# Varying an antibody Fv against a single-stranded DNA-binding protein

The site on this target, a single-stranded DNA-binding protein from an Actinomycetes bacterium, is largely β-strand, with charged side chains lying beside hydrophobic ones. A binder has to cover the nonpolar surface while compensating the charges and backbone groups that lose contact with water.

Target sequence: MNGLNQFVLLGNLSRDPEIKYTNEGLAITDLRIAVNKRWRDKDGNENENVDFFNVTAWNRLAENCAGKLKKGDRVIISGRLNHRSFDTKDGKKINIMNIVADVVAPSLEFSLPDLSSENNALSESADSEVRLD

Starting Fv: VH: EVQLVESGGGLVQPGGSLRLSCAASGFTFSLYDMHWVRQAPGKGLEWVAAIRTFDGSTYYADSVKGRFTISADTSKNTAYLQMNSLRAEDTAVYYCSRSDWWTDLDVWGQGTLVTVSS VL: DIQMTQSPSSLSASVGDRVTITCRASQDIRSYLAWYQQKPGKAPKLLIYSASSLESGVPSRFSGSRSGTDFTLTISSLQPEDFATYYCQQNLYITLTFGQGTKVEIK

In silico complex, binder last:
């Protein structure tokens, strides 16, 4: 029986993503996302809060994010929560949660993406994969 | 105001164990990676281990893998280096340092001396 | 692992001299290189990050440059407080590696 583990964020990068590699050659980058929340309280005052999230991207997604995104870019991220727990020698249980990205996409909310590219790479790749299957 | 303070160094016999501590202050501990870097007398810097405090991932130099364990306690803003099966070549000053997301080591402690001698 | 080779291992210079230290990576590390200064009995101090960017509070006489896998630290006019050992360090790979160091001594 399969569960569901999905996490979605929309926000702005608070710093440039930088690429790193493990000794095994796996690419990794961290995306620090600022998520704004604004509301009006009962007294009519406007309030604002910003939550910061750390999101890990791997492999080709990591390279693409580090190569194409910069501080301030607005993105939507779909991914999953990764939970880890372990015991210390003091008998404490440590729980750690991190977000791993599956998809990162630029947001069209405030600007148009550059769609002037002459390629149809996604269309060509999809056709190839279907026929090879 | 950002400070890292190492402790726990001392004299130990080969095959012995020692635990180093690195107390951090002046910054949000969970946003940084913590590192141990050592320097043998009269020698250069050698990176030893790192821990990513927010997800607990650990990384080790080949020279210490299997013998040393890095850990962190975010409730105490402290990183640790448990050193087991110590050898004479482990004799060094051990520095702790931090990095923002595996970038540069921008803050260093004063170092603590570990001497492994029979 | 990535090896970082510094040259020279030591040098003697006078106050006011232009000093150049080189560091070669065994493979491409893009611009993921830092330079550190260490004085005797003290912890290292970050000088340059991303190959050429000065850390806050570092005097402008320090500069860094990159040509492929070759990196250079330059001190344009050596000052008495600059006599120290200098290390390069790559941080493209998570397992960090340092060069062997270059000692700058007073002549």
């Amino acid at each position: 029986m399969n569960g569901l583990n999905q996490f979605v964020l929309l926000g702005n990068l608070s710093r440039d993503p930088e690429i790193k590699y493990t000794n095994e050659g796996l690419a990794i980058t961290d995306l620090r996302i600022a998520v704004n929340k604004r509301w009006r309280d009962k007294d009519g005052n406007e309030n604002e809060n910003v939550d910061f999230f750390n999101v890990t991207a791997w492999n080709r997604l990591a390279e693409n994010c580090a190569g194409k995104l910069k501080k301030g870019d607005r993105v939507i991220i779909s991914g999953r929560l990764n939970h880890r727990s372990f015991d210390t020698k003091d008998g404490k249980k440590i729980n750690i949660m991190n977000i791993v990205a599956d998809v990162v996409a630029p947001s069209l909310e405030f600007s148009l993406p550059d769609l002037s590219s002459e390629n149809n790479a996604l269309s060509e790749s999809a056709d190839s994969e279907v026929r090879l299957d | 105001e950002v400070q890292l303070v190492e402790s726990g160094g001392g004299l130990v016999q080969p095959g012995g164990s020692l635990r180093l501590s690195c107390a951090a202050s002046g910054f949000t501990f969970s946003l940084y990676d913590m590192h141990w870097v050592r320097q043998a007398p009269g020698k250069g810097l050698e990176w030893v281990a790192a821990i990513r405090t927010f997800d607990g991932s650990t990384y080790y130099a080949d020279s210490v893998k299997g013998r040393f364990t890095i850990s962190a306690d975010t409730s105490k803003n402290t990183a640790y280096l448990q050193m087991n099966s110590l050898r004479a070549e482990d004799t060094a000053v051990y520095y702790c340092s931090r990095s923002d997301w595996w970038t540069d080591l921008d803050v260093w402690g004063q170092g603590t001396l570990v001497t492994v001698s029979s | 692992d990535i090896q970082m080779t510094q040259s020279p291992s030591s040098l003697s210079a006078s106050v006011g001299d232009r000093v150049t230290i080189t560091c070669r990576a065994s493979q491409d590390i893009r611009s993921y290189l830092a330079w550190y200064q260490q004085k005797p009995g003290k912890a290292p101090k970050l000088l340059i990050y991303s190959a050429s960017s000065l850390e806050s509070g570092v005097p402008s006489r320090f500069s860094g440059s990159r040509s492929g896998t070759d990196f250079t630290l330059t001190i344009s006019s050596l000052q008495p407080e600059d006599f120290a050992t200098y290390y390069c360090q790559q941080n493209l790979y998570i397992t960090l590696t340092f060069g062997q160091g270059t000692k700058v001594e007073i002549k």

All structures and binding outcomes here come from computational prediction, and none is measured. Residues are numbered sequentially along each chain, without an antibody numbering scheme.

At the start, light-chain L92 and I94 make backbone-to-backbone hydrogen bonds with target Y21, and light-chain Y32 lies against target E18, I19 and K20. Heavy-chain W101 and W102 add packing, while salt bridges join heavy-chain R52 to target D30 and heavy-chain D100 to target R15 and R32. Each variant is built on and compared with the reference, the best design so far.

## Heavy-chain D104->R + light-chain S31->N

Heavy-chain D104->R + light-chain S31->N is predicted to boost binding and becomes the reference. Neither position, in CDR-H3 and CDR-L1 respectively, has a stable target contact before or after. Elsewhere, heavy-chain W101 gains packing against target E18, and light-chain N91 loses a hydrogen bond to target K20. The contacts do not clearly explain the gain.

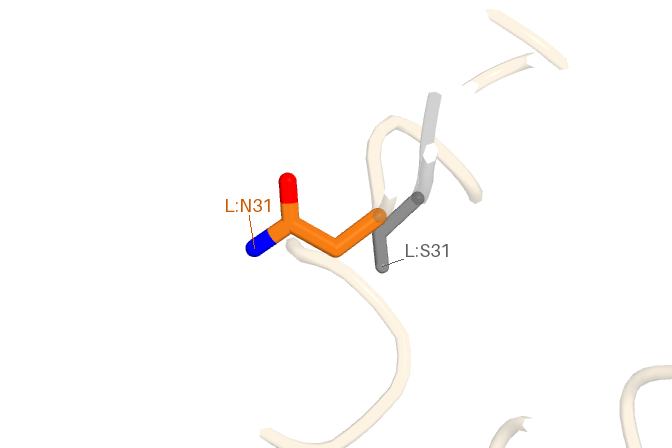
Light-chain S31->N, with the old side chain gray and the new one orange; target residues, blue in the close-ups, are too distant to appear here. Dashes in these pictures mark polar contacts in a single prediction; the text counts only contacts that most of the models share.

## Heavy-chain D33->N + R52->N + D55->S + T103->S

Predicted binding diminishes sharply with heavy-chain D33->N + R52->N + D55->S + T103->S, so the reference stays. In the reference, heavy-chain R52 forms a salt bridge with target D30 and a hydrogen bond with target T56. Heavy-chain D55 meets target R84 and N98, heavy-chain T103 meets target E18, and heavy-chain D33 has no stable partner. The variant cannot be placed reliably. Losing the salt bridge may contribute, but no change is tested alone.

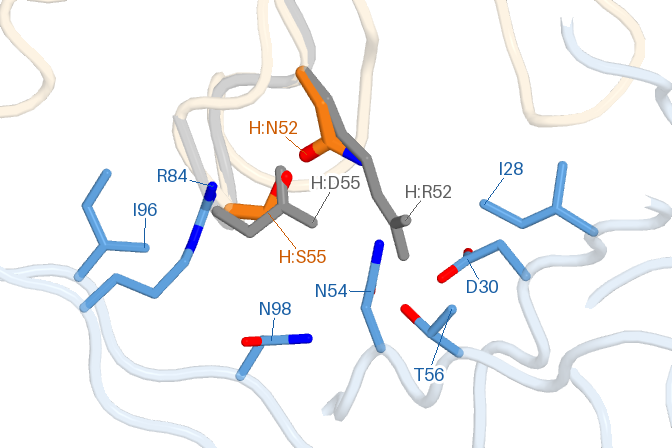
Heavy-chain D55->S + R52->N, overlaid on the reference pose near target D30, T56, R84 and N98.

## Heavy-chain S30->P + F54->Y

Heavy-chain S30->P + F54->Y is predicted to boost binding, and both changes carry forward. In CDR-H1, proline rests on target F86 and I96, where serine has no lasting contact. In CDR-H2, phenylalanine touches target N54 and N98, whereas tyrosine lies against target R84, F86, I96 and N98 and hydrogen-bonds to the backbone of target N82.

The Fv shifts, bringing heavy-chain L31, T74 and S75 onto target I96, F86 and D87, respectively. The losses include the salt bridge from heavy-chain R52 to target D30. Covering the nonpolar patch with two rings plausibly outweighs them.

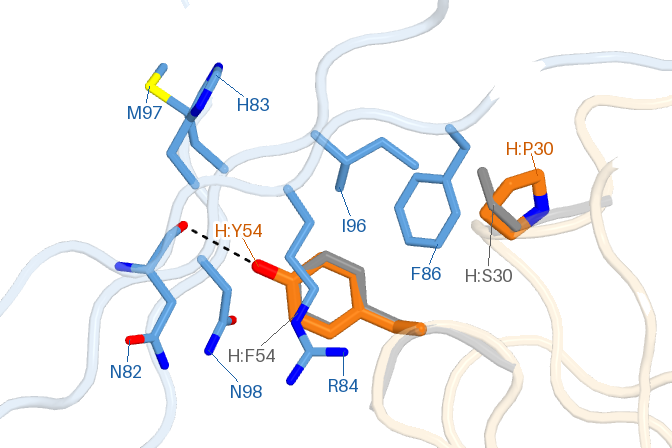
Heavy-chain F54->Y + S30->P near target N82, R84, F86, I96 and N98, with the old binder overlaid on the new pose.

## Light-chain R30->W + L92->F

Light-chain R30->W + L92->F is predicted to diminish binding greatly and is dropped. In the reference, light-chain R30 only grazes target I19 and A66, while light-chain L92 packs against target Y21 and pairs with its backbone. No dependable pose emerges for the variant. The aromatic groups may be too bulky for this strand pairing.

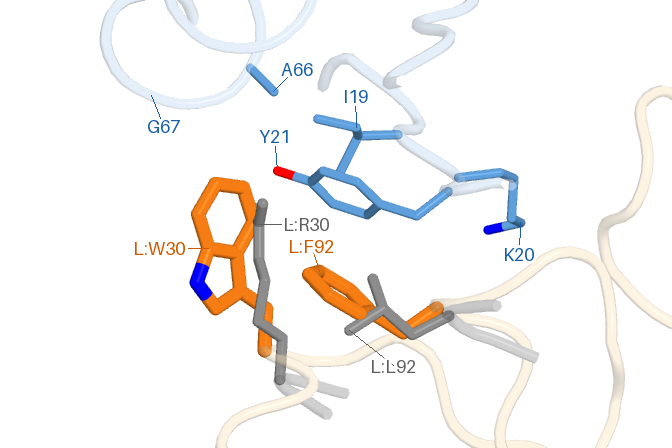
Light-chain L92->F + R30->W beside target I19, K20, Y21 and A66.

## Heavy-chain W101->Y + light-chain Y93->S

With heavy-chain W101->Y + light-chain Y93->S, predicted binding diminishes steeply, and the reference holds. Heavy-chain W101 packs against target D30; its replacement also reaches target R15, R32 and N54. Light-chain Y93 covers target Y21, T22 and N23, a surface that serine hardly reaches. Light-chain N91 also loses its backbone hydrogen bond to target K20. Weaker CDR-L3 contact may outweigh the added CDR-H3 contacts, though either change could be responsible.

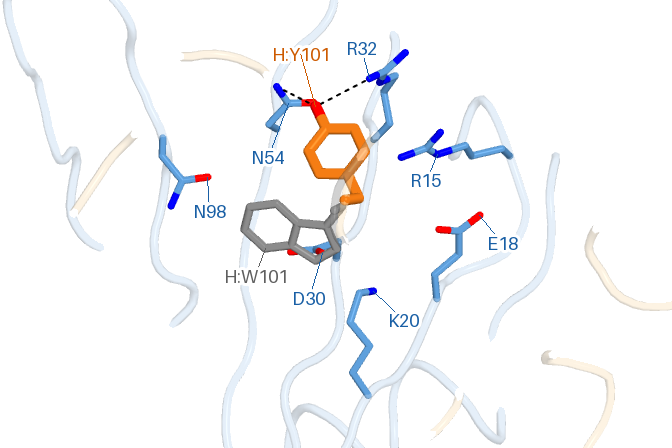
Heavy-chain W101->Y among target R15, D30, R32 and N54.

## Heavy-chain P30->G + Y54->P + light-chain Y32->M + Y93->P

Heavy-chain P30->G + Y54->P + light-chain Y32->M + Y93->P is predicted to diminish binding severely and is not kept. The heavy-chain changes replace both rings covering target F86 and I96. The light-chain changes remove one tyrosine that hydrogen-bonds to the backbone of target I19 and another that covers target Y21 to N23. The new pose is uncertain, but disturbing both regions together is a likely cause.

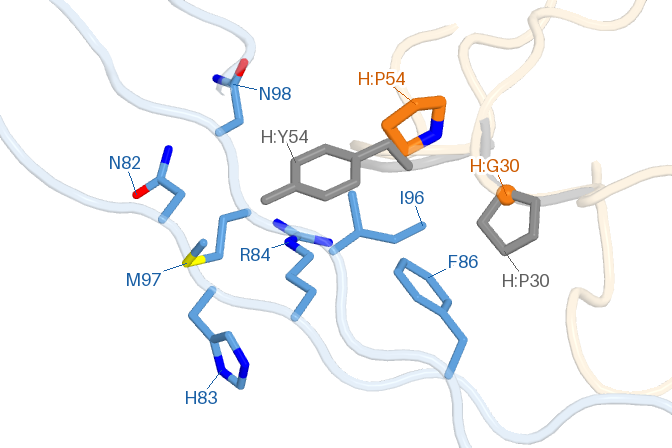
Heavy-chain Y54->P + P30->G, overlaid on the reference pose near target R84, F86, I96 and N98.

## Heavy-chain L31->F + Y54->G + light-chain Y32->G + L92->T

Binding is predicted to diminish greatly with heavy-chain L31->F + Y54->G + light-chain Y32->G + L92->T, leaving the reference in place. In a shifted pose, heavy-chain F31 gives up leucine's packing on target I96, and heavy-chain G54 only brushes that residue. Light-chain G32 loses tyrosine's contacts with target E18 and I19, although light-chain T92 keeps the pairing with target Y21. New polar contacts to target E18 and E63 apparently cannot make up for the missing rings.

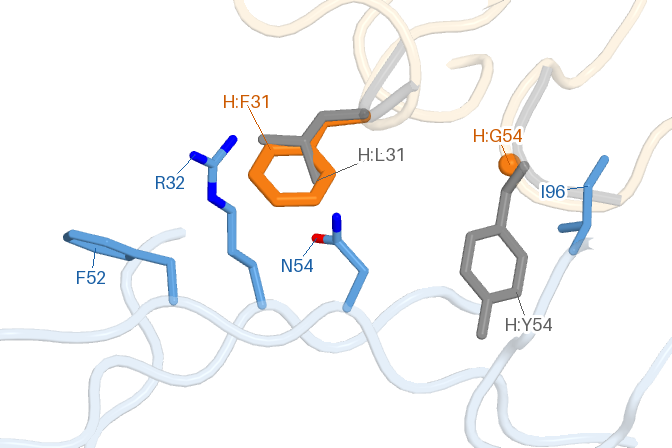
Heavy-chain Y54->G + L31->F near target R32, F52, N54 and I96, with the old binder overlaid on the new pose.

## Heavy-chain Y54->N + light-chain L92->R

Heavy-chain Y54->N + light-chain L92->R strongly diminishes predicted binding and is set aside. With no trustworthy pose, any explanation rests on the old contacts. Asparagine is probably too small and polar to replace tyrosine across target R84, F86, I96 and N98, and arginine puts a charge where leucine packs against target Y21.

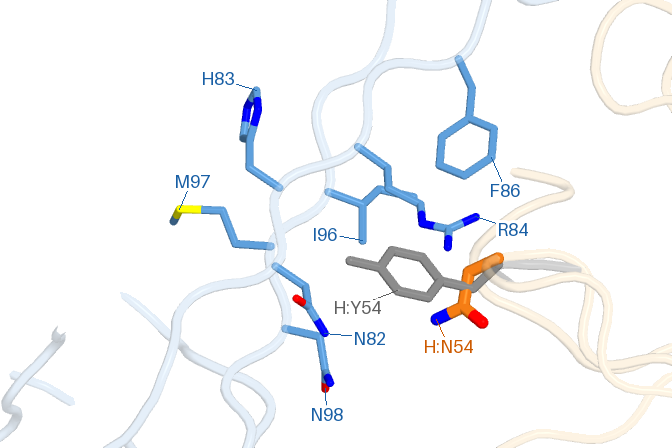
Heavy-chain Y54->N, overlaid on the reference pose near target N82, R84, F86 and I96.

## Light-chain L92->F + I94->F

Light-chain L92->F + I94->F is predicted to diminish binding sharply, so neither change is kept. Both original residues hydrogen-bond through their backbones to target Y21, and the variant has no reliable placement. Phenylalanine offers the same backbone groups, so its bulk may be disturbing the loop. Both variants containing light-chain L92->F fare poorly, although neither isolates it.

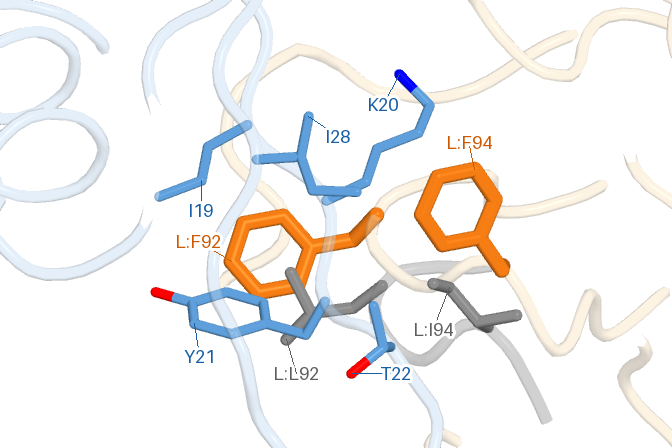
Light-chain I94->F + L92->F beside target I19, Y21, T22 and I28.

## Heavy-chain T53->I + D100->E + light-chain N91->D + T95->S

Heavy-chain T53->I + D100->E + light-chain N91->D + T95->S is predicted to boost binding, giving a new reference. Light-chain D91 keeps the backbone hydrogen bond to target K20 and turns a neutral hydrogen bond into a salt bridge. Light-chain S95 retains the hydrogen bond to target N23, without threonine's packing. Heavy-chain position 53 still only grazes target F86, and heavy-chain E100 loses aspartate's salt bridge to target R15.

Heavy-chain T103 gains a hydrogen bond to target K20, and heavy-chain Y59 and T74 add contacts with target T22 and D87, respectively. Better pairing of the lysine is a plausible explanation, but the four changes cannot be separated.

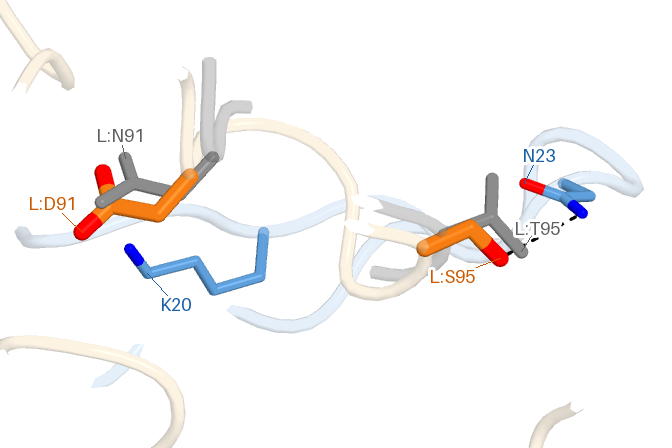
Light-chain N91->D + T95->S with target K20 and N23.

## Heavy-chain T28->P + I53->G + light-chain Y32->M + S95->G

Predicted binding diminishes greatly under heavy-chain T28->P + I53->G + light-chain Y32->M + S95->G, and the reference stands. Both heavy-chain positions have marginal contact at most. Light-chain M32 touches target E18 in place of I19 and K20 and lacks tyrosine's hydrogen bond, while light-chain G95 loses the bond to target N23. The pose moves and heavy-chain P30 leaves target F86 and I96, suggesting that the effects spread across the interface.

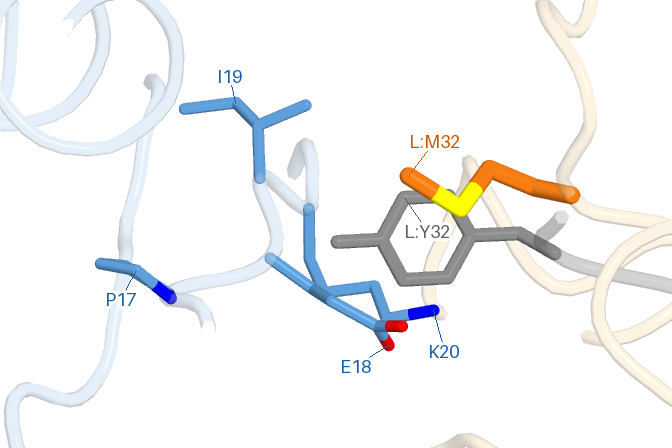
Light-chain Y32->M beside target P17, E18, I19 and K20.

## Heavy-chain Y54->K + T103->V

Heavy-chain Y54->K + T103->V is predicted to diminish binding and is not adopted. Lysine makes backbone hydrogen bonds with target R84 and N98, but of tyrosine's packing partners it keeps only target I96. Valine resembles threonine in shape yet lacks the hydroxyl to bond with target K20. Either loss could matter.

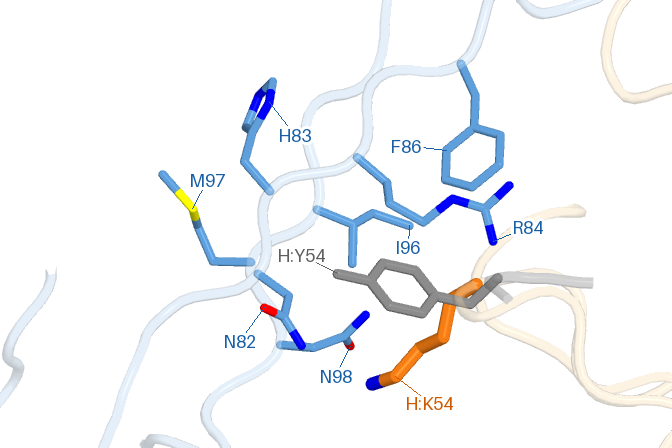
Heavy-chain Y54->K among target R84, F86, I96 and N98.

## Light-chain Y32->I + I94->T

For light-chain Y32->I + I94->T, binding is predicted to diminish steeply, so the reference is retained. Light-chain T94 preserves the backbone bond to target Y21. Light-chain I32, however, scarcely reaches target I19 and K20 and cannot supply tyrosine's hydrogen bond. Heavy-chain T103 also releases target K20. The contacts suggest that the lost tyrosine is the greater cost.

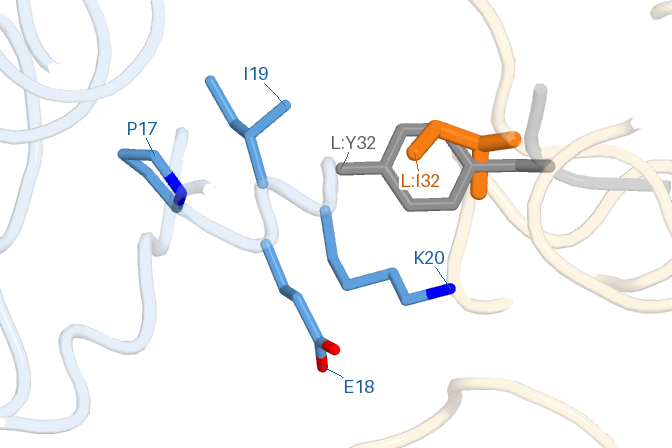
Light-chain Y32->I next to target P17, E18, I19 and K20.

## Heavy-chain P30->S + light-chain S95->D

Heavy-chain P30->S + light-chain S95->D diminishes predicted binding and does not carry forward. Light-chain D95 still hydrogen-bonds to target N23, but heavy-chain S30 loses proline's packing against target F86, I94 and I96. The Fv shifts, and heavy-chain Y54 leaves target R84. The salt bridge from heavy-chain R52 to target D30 returns, apparently without offsetting the lost packing.

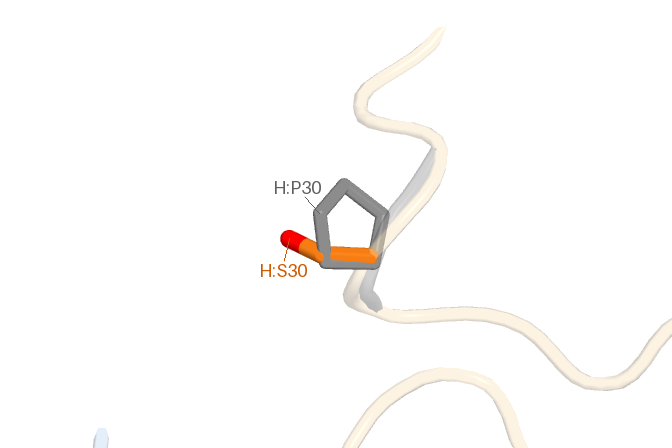
Heavy-chain P30->S, with the old binder overlaid on the new pose and no target residue near enough to draw.

## Heavy-chain R52->Y + D55->I

Binding is predicted to diminish with heavy-chain R52->Y + D55->I, and the reference is unchanged. Arginine only brushes target N98, and tyrosine finds no stable partner. Heavy-chain position 55 skims target R84 either way. These contacts explain little, so the cost may be indirect: heavy-chain T103 loses its bond to target K20, and light-chain Y93 leaves target T22.

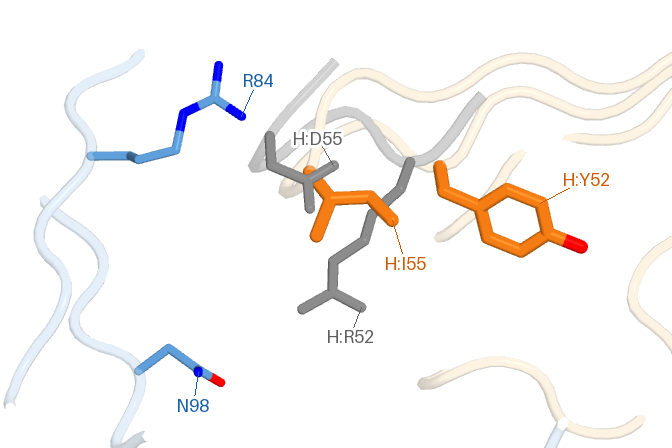
Heavy-chain D55->I + R52->Y near target R84 and N98.

## The resulting design and what the target favors

The best design carries heavy-chain S30->P + T53->I + F54->Y + D100->E + D104->R and light-chain S31->N + N91->D + T95->S. Together these are predicted to boost binding greatly over the start, with a confidently modelled interface.

Final Fv: VH: EVQLVESGGGLVQPGGSLRLSCAASGFTFPLYDMHWVRQAPGKGLEWVAAIRIYDGSTYYADSVKGRFTISADTSKNTAYLQMNSLRAEDTAVYYCSRSEWWTRLDVWGQGTLVTVSS VL: DIQMTQSPSSLSASVGDRVTITCRASQDIRNYLAWYQQKPGKAPKLLIYSASSLESGVPSRFSGSRSGTDFTLTISSLQPEDFATYYCQQDLYISLTFGQGTKVEIK

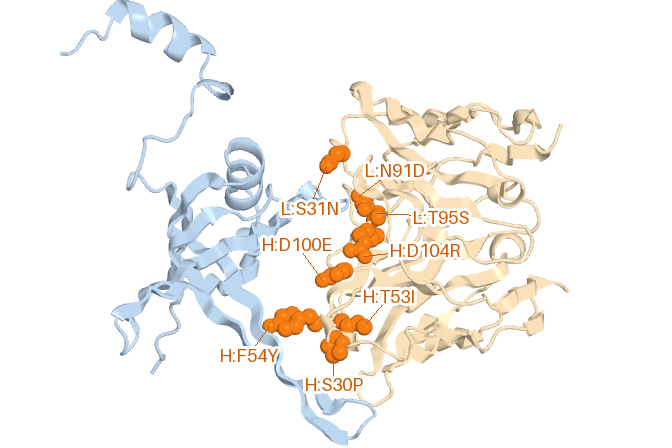
The whole final complex, with the target pale blue, the binder pale orange and side chains that differ from the start as orange spheres.

The predictions favor a binder that holds two regions at once, although every preference is inferred from combined changes. Around target F86 and I96, they favor broad nonpolar packing from proline at heavy-chain 30 and tyrosine at heavy-chain 54, supported by heavy-chain L31, even at the expense of a salt bridge to target D30.

Along target I19 to N23, they favor tyrosines at light-chain 32 and 93, aliphatic residues at light-chain 92 and 94 whose backbones pair with target Y21, and a small hydrogen-bonding side chain at light-chain 95. Target K20 appears best served by a carboxylate at light-chain 91, a hydroxyl at heavy-chain 103 and packing from heavy-chain W101 and W102.

The predictions disfavor replacing the interface tyrosines with nonaromatic residues, crowding the backbone pairing with bulky side chains, and giving up packing on the hydrophobic patch for scattered polar contacts.